A loop tyrosine, with a tryptophan and a glutamate nearby, is the most distinctive residue of this site on a cyclophilin TM1367-like domain-containing protein from Nitrososphaerota. The binder is an antibody Fv.

Target sequence: MRKAVSLEFSELHEKVIIELDDSQSPKTVRAIINNLPIKVTVNRWGDELYTDETPVKAGEENAKSVVSLLDVAYWPEGSALCFFYGLTPISKQGKILPYSPVNIIGRIMSKPTANIQEFLKSVEKTHVSNKVPVTLSQL

Starting design: VH: EVKLEESGGGLVQPGGSMKLSCVASRFNFSLHGMNWVRQSPEKGLEWVAQIRSRAKDYATHYAESVKGRFTISRDDSKSSVYLQMNNLRAEDTGIYYCTGGNFFNWGQGTLVTVSA VL: DIVMTQAAPSVPVTPGESVSISCRSSKSLLSSSGDNLLYWFLQRPGQSPQLLIYRATNQFSGVPDRFSGSGSGTAFTLRISRVEAEDVGVYYCMQAIEPPYTFGAGTKLELK

Structure prediction before any mutation:
Amino acid sequence: MRKAVSLEFSELHEKVIIELDDSQSPKTVRAIINNLPIKVTVNRWGDELYTDETPVKAGEENAKSVVSLLDVAYWPEGSALCFFYGLTPISKQGKILPYSPVNIIGRIMSKPTANIQEFLKSVEKTHVSNKVPVTLSQL
Amino acid sequence: EVKLEESGGGLVQPGGSMKLSCVASRFNFSLHGMNWVRQSPEKGLEWVAQIRSRAKDYATHYAESVKGRFTISRDDSKSSVYLQMNNLRAEDTGIYYCTGGNFFNWGQGTLVTVSA
Amino acid sequence: DIVMTQAAPSVPVTPGESVSISCRSSKSLLSSSGDNLLYWFLQRPGQSPQLLIYRATNQFSGVPDRFSGSGSGTAFTLRISRVEAEDVGVYYCMQAIEPPYTFGAGTKLELK
């Protein structure tokens, strides 16, 4: 099952489309859908954006220690969503390494109106309290 | 860059108590577990205690040698992890490091000496 | 508890040589995600431990390429190619598969 959802950055006036895909993490994807809409904040870590704790509760489910560009994942250790726009600070040899193993839940399907690096910088610059509010919603 | 700074070590008599602190900076502390690891000439490196993140209900784990005497705690609003050490023994002497749940970042350590 | 064994307490080395340091665990360190949760640290005199290798084979950020890790399950090796003077110190392996997390006794790398 695949389902389109939106990730809205209200303070940046940006909207990113994500396709949830339950092929690798069906229990996790179901838990995410059951909790929509999810209102959280995001932070930047290298070229990854990751959320603060979400209300989604899930354990490891086919968790990966290497991910692909534009993957969206759930991080069980922090109950967080992760959006991989590129290399993390611990990445090596061109491989994108999450902080610890993550459940793959989908892919980023749309690009922000700015280029990716400008977008990531704008997330970092709007951290008045080091947090940028976002809402994940059904389309 | 992540920075971990321990404090609170010093000299204490056997049977005494001491509380160690570790402050993290440039780190989304609330999402991560934290550990204390100690080092002595006799035993080398020895993991002491872990406290998990809020997402894991702040679950704690302890080395058998310190269970019932040591308590790990955290204050996410201060980006701090603590180790309360009670009924201290000579064998608790060592350098105490705080380190993250993935053991990627380590502080400089704080010395605890338990001696009469 | 998982016992971590580093059989050699010290290894003398001449700068420019390559060396290998061994570590064995009493139980498999292979996680359900397919990672071997084995870590290598270097502790130089007067310093805290610094991470060299995580999950058995991954060089940590800033670690020179001459450090490499290999192995799986219960047997692991840290290899140092072309040893340099700053590589002197004590090398520890550690398992992170389950609490209590445990370290080897260390292997001291000494210049001849």

All structures here are modelled, so every effect on binding should be read as a prediction, not a measurement. Numbering is sequential along each chain rather than following an antibody scheme. Binder residues are marked heavy-chain or light-chain, and other numbered residues belong to the target.

Initially that tyrosine, Tyr99, touches heavy-chain His32, Asn102 and Phe104. Heavy-chain CDR-H1 and CDR-H2 cover an acidic patch of Asp52, Glu53 and Glu77, while the light chain reaches Ser65, Ile90, Leu97 and Pro101.

## Trial 1: Heavy-chain F27M + light-chain S33M

With heavy-chain F27M + light-chain S33M, the design ranks far worse than the start. The original phenylalanine only grazes Tyr99, and the serine rests against Pro101. The variant cannot be placed reliably on the target, so neither replacement can be singled out, and both are dropped.

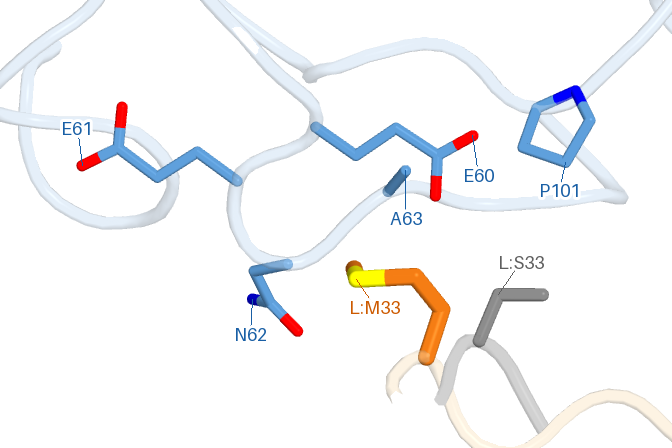
Light-chain S33M near Ala63 and Pro101, with the old side chain gray, the new one orange and target residues blue. Here and below, any dashes link polar atoms that lie close in one sampled model; only those that persist from model to model count as bonds in the text.

## Trial 2: Heavy-chain G33W + light-chain L37T

Computed binding goes up with heavy-chain G33W + light-chain L37T, and both enter the working design. Where the CDR-H1 glycine hardly reaches Glu77, tryptophan lies against both Glu77 and Tyr99. Heavy-chain Ser53 also gains hydrogen bonds to Glu77, and heavy-chain Leu31 meets Gly78. Light-chain position 37 makes no lasting contact either way, so the indole filling open space is the likelier cause, although it is not tested alone.

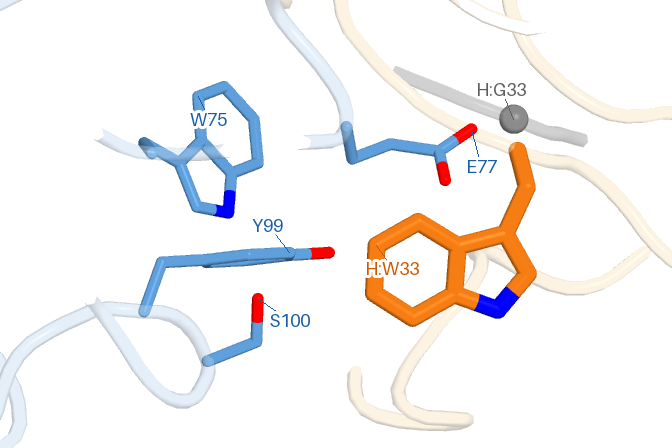
Heavy-chain G33W with Trp75, Glu77 and Tyr99.

## Trial 3: Heavy-chain S53D

Heavy-chain S53D is predicted to bind far worse and is discarded. The CDR-H2 serine hydrogen-bonds to both the backbone and side chain of Glu77, whereas the variant yields no dependable arrangement. Repulsion between the new carboxylate and Glu77 is a plausible reason.

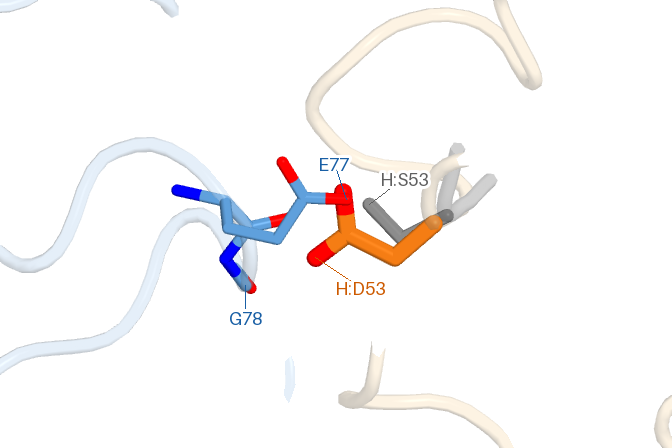
Heavy-chain S53D, overlaid on the earlier design's pose, beside Glu77 and Gly78.

## Trial 4: Heavy-chain R52K

Heavy-chain R52K ranks worse, so arginine stays. It forms a salt bridge from CDR-H2 to Glu77, while lysine finds no stable partner. Heavy-chain His32 also leaves Trp75 and heavy-chain Trp33 leaves Tyr99, though heavy-chain Asn102 gains a hydrogen bond to Tyr99. Positive charge alone seems insufficient without arginine's reach and broad guanidinium group.

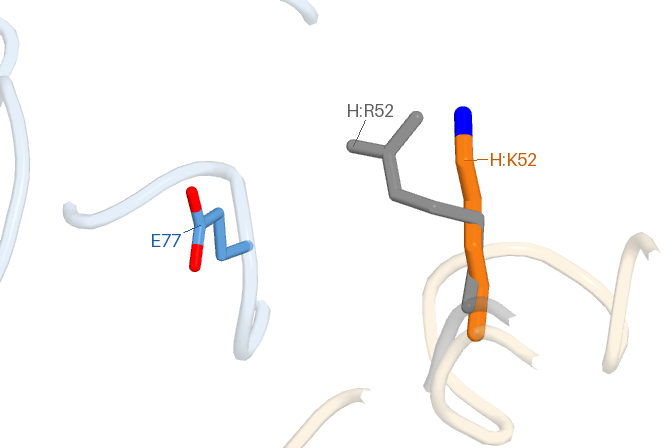
Heavy-chain R52K beside Glu77.

## Trial 5: Heavy-chain F27V + H32I

Heavy-chain F27V + H32I leaves computed binding about unchanged and is not adopted. Neither phenylalanine nor valine holds a contact at heavy-chain position 27. Isoleucine keeps the histidine's contact with Tyr99 but not with Trp75, and heavy-chain Ser53 loosens its hold on Glu77. Apparently both rings can be given up together at little cost.

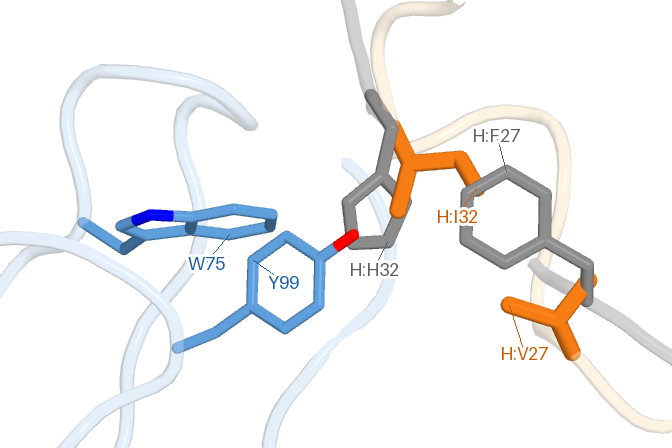
Heavy-chain F27V + H32I with Trp75 and Tyr99.

## Trial 6: Heavy-chain H32M

By the model, heavy-chain H32M is more likely to bind, and it joins the working design. Histidine touches Trp75 and Tyr99, methionine here touches only Tyr99, and heavy-chain Ser53 loses some hydrogen bonding to Glu77. These contacts resemble those seen with isoleucine and do not explain the gain. A flexible, unbranched side chain may simply fit beside Tyr99 more comfortably.

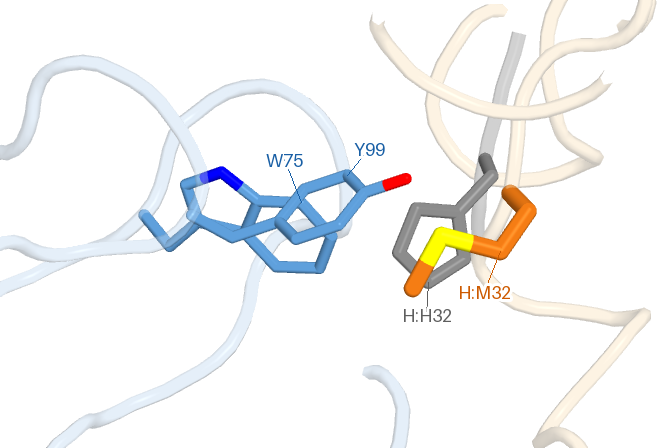
Heavy-chain H32M with Trp75 and Tyr99.

## Trial 7: Heavy-chain R52K revisited

Repeated with the methionine in place, heavy-chain R52K again sends computed binding down and is rejected. The Glu77 salt bridge disappears with nothing in its place, and heavy-chain Trp33 again separates from Tyr99. Hydrogen bonds to the backbone of Pro98 and Tyr99 are also lost, suggesting that arginine helps position the wider interface.

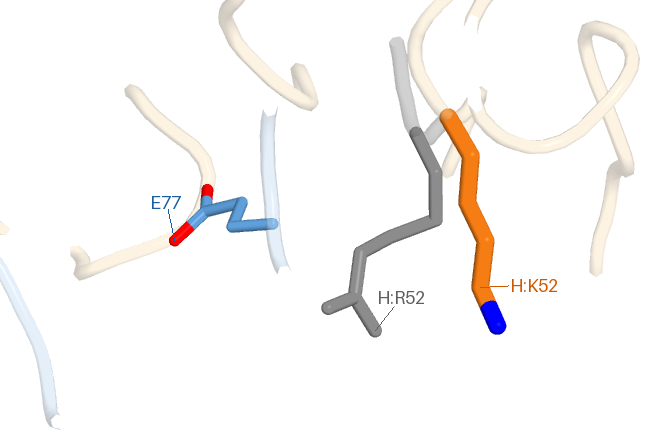
Heavy-chain R52K next to Glu77.

## Trial 8: Heavy-chain W33F + F104W

The aromatic exchange heavy-chain W33F + F104W ranks far worse and is set aside. In CDR-H1, the smaller phenylalanine keeps Glu77 but no longer reaches Tyr99. In CDR-H3, the larger tryptophan retains Ile90 and Tyr99 and adds Trp45, while light-chain Tyr54 loses Leu97. Either lost coverage or added bulk could be responsible.

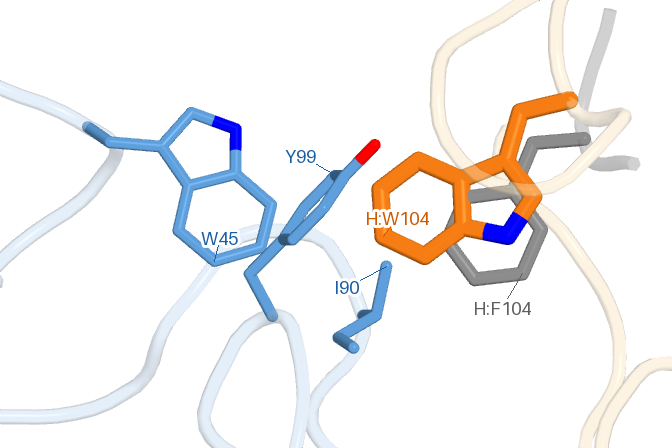
Heavy-chain F104W with Trp45, Ile90 and Tyr99.

## Trial 9: Light-chain S33M + Y54L

Computed binding falls sharply with light-chain S33M + Y54L, and neither is kept. Methionine retains the serine's contact with Pro101 and trades Lys64 for Ala63. The framework tyrosine lies against Ile90 and Leu97 and hydrogen-bonds to the Ile90 backbone, whereas leucine only brushes Ile90. Light-chain Arg55 also shifts from the backbone of Pro98 and Tyr99 to that of Ser65. Since light-chain S33M appears in the poorly ranked first trial too, the leucine cannot be assumed to be the cause.

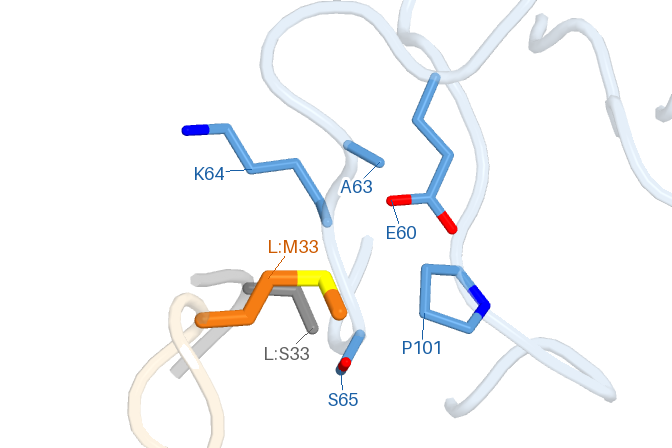
Light-chain S33M with Ala63, Lys64, Ser65 and Pro101.

## Trial 10: Heavy-chain F104Y + light-chain Y54D

Heavy-chain F104Y + light-chain Y54D ranks about level with the working design, which stands. The new CDR-H3 tyrosine covers Ile90 and Tyr99 as phenylalanine does. The aspartate gives up Ile90 and Leu97, and light-chain Arg55 again loses its bonds to Pro98 and Tyr99. Either those light-chain contacts are dispensable or the two replacements offset each other.

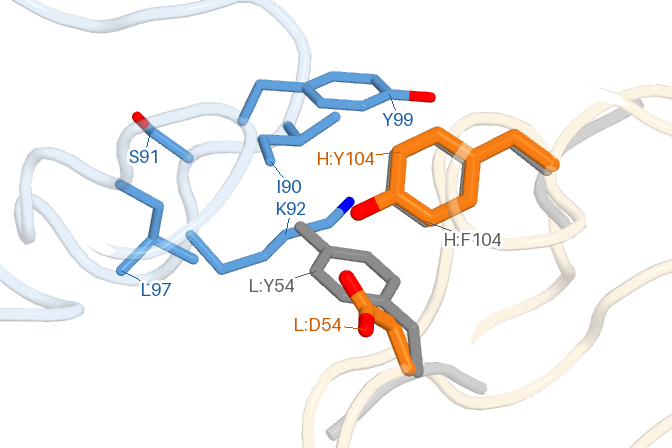
Heavy-chain F104Y + light-chain Y54D with Ile90, Leu97 and Tyr99.

## Trial 11: Light-chain Y54F

Light-chain Y54F is predicted to bind better and is carried forward. Removing the hydroxyl ends the hydrogen bond to the Ile90 backbone, but the ring still rests on Ile90 and Leu97. Light-chain Ser61 gains a hydrogen bond to the Pro89 backbone. A fully nonpolar ring may suit these aliphatic residues while keeping the reach that leucine and aspartate lack.

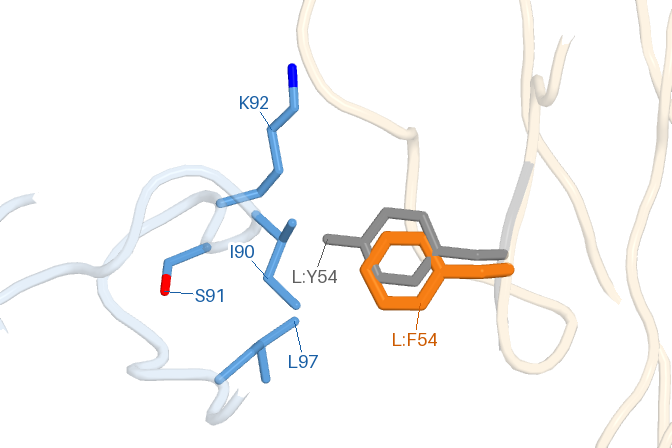
Light-chain Y54F with Ile90, Ser91, Lys92 and Leu97.

## Trial 12: Heavy-chain S53N

Predicted binding hardly moves with heavy-chain S53N, and serine remains. Asparagine preserves the hydrogen bond to the Glu77 backbone, and its tolerance suggests that charge is the problem with the similarly sized aspartate. Heavy-chain Trp33 loses Tyr99 and heavy-chain Arg52 its salt bridge without evident penalty, so those losses alone may not explain the lysine results.

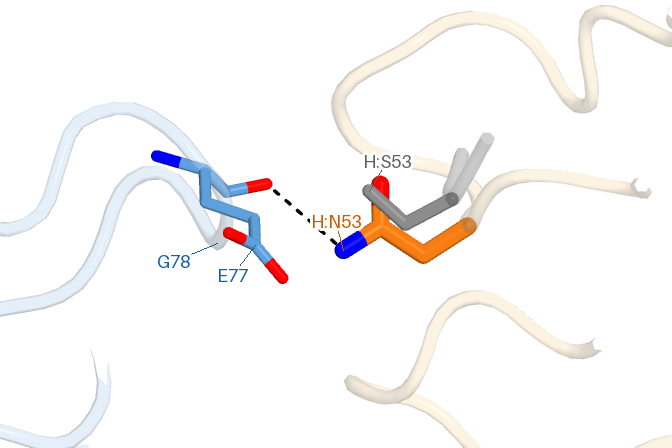
Heavy-chain S53N beside Glu77 and Gly78.

## Trial 13: Light-chain A96G

By the model, light-chain A96G is about as likely to bind as the working design, and it is not retained. Neither residue at this CDR-L3 position stays in touch with the target, which fits the neutral result. Light-chain Arg55 gains a hydrogen bond to the Ser65 backbone without clear benefit.

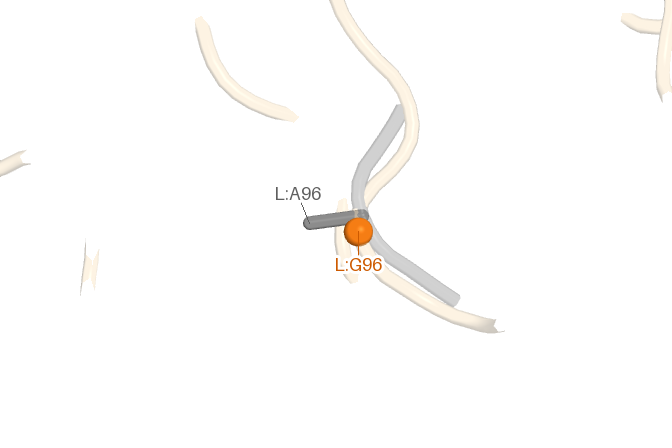
Light-chain A96G, with no target residue near enough to draw.

## Trial 14: Heavy-chain S53F + light-chain Q59L

Together, heavy-chain S53F + light-chain Q59L rank far worse and are dropped. Phenylalanine exchanges the serine's hydrogen bond for packing against Trp75, Glu77 and Gly78. Meanwhile heavy-chain Leu31 loses Asp52 and Glu53, and heavy-chain Trp33 loses Tyr99. The new leucine presses on Lys92, which glutamine only skims. Crowding by the ring could explain the result, but the leucine may contribute.

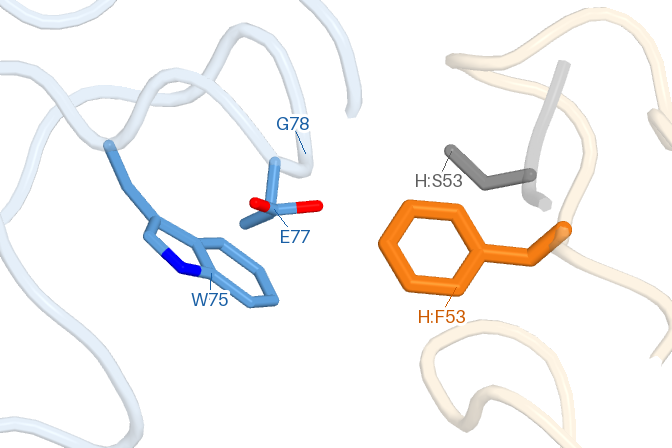
Heavy-chain S53F with Trp75, Glu77 and Gly78.

## Trial 15: Heavy-chain L31E

Computed binding goes down with heavy-chain L31E, so leucine is kept. It nestles among Tyr50, Asp52, Glu53 and Trp75. Glutamate keeps the aromatic neighbours but loses the acidic ones, as would be expected if like charges repel here.

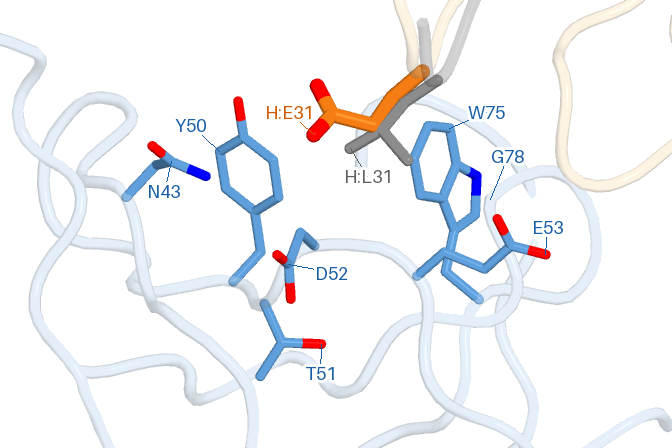
Heavy-chain L31E with Tyr50, Asp52, Glu53 and Trp75.

## The resulting design and the target's preferences

The best design comes from trial 11. It carries heavy-chain H32M + G33W and light-chain L37T + Y54F, ranks far better than the start, and has a confidently predicted interface.

Final design: VH: EVKLEESGGGLVQPGGSMKLSCVASRFNFSLMWMNWVRQSPEKGLEWVAQIRSRAKDYATHYAESVKGRFTISRDDSKSSVYLQMNNLRAEDTGIYYCTGGNFFNWGQGTLVTVSA VL: DIVMTQAAPSVPVTPGESVSISCRSSKSLLSSSGDNTLYWFLQRPGQSPQLLIFRATNQFSGVPDRFSGSGSGTAFTLRISRVEAEDVGVYYCMQAIEPPYTFGAGTKLELK

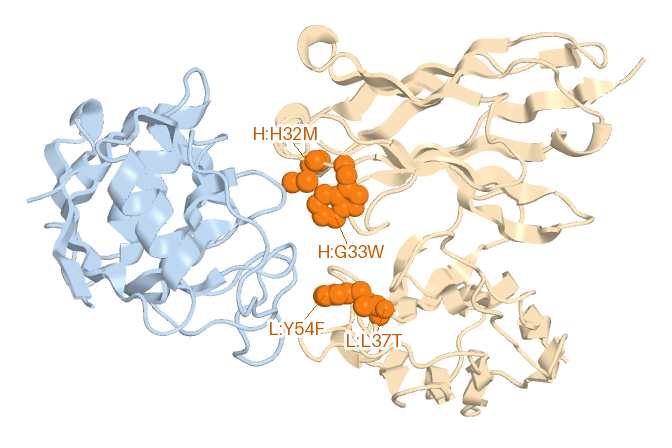
The final complex, with the target pale blue, the binder pale orange and side chains that differ from the start as orange spheres.

The predictions favor large, mostly nonpolar side chains around Tyr99. Heavy-chain Met32 touches it and, in the final model, Trp75, while heavy-chain Trp33 spans it and Glu77. Heavy-chain Phe104 links it to Ile90, and heavy-chain Asn102, never varied, bonds to its backbone. Against Ile90 and Leu97, phenylalanine is preferred at light-chain position 54.

At the acidic patch, the predictions favor heavy-chain Leu31, arginine over lysine at heavy-chain position 52, and a small, neutral hydrogen-bonding residue, serine or asparagine, at heavy-chain position 53. They argue against negative charge at heavy-chain positions 31 and 53. Bulk at heavy-chain position 53, the heavy-chain W33F + F104W exchange and methionine at light-chain position 33 also look unfavorable, though that evidence comes only from paired replacements.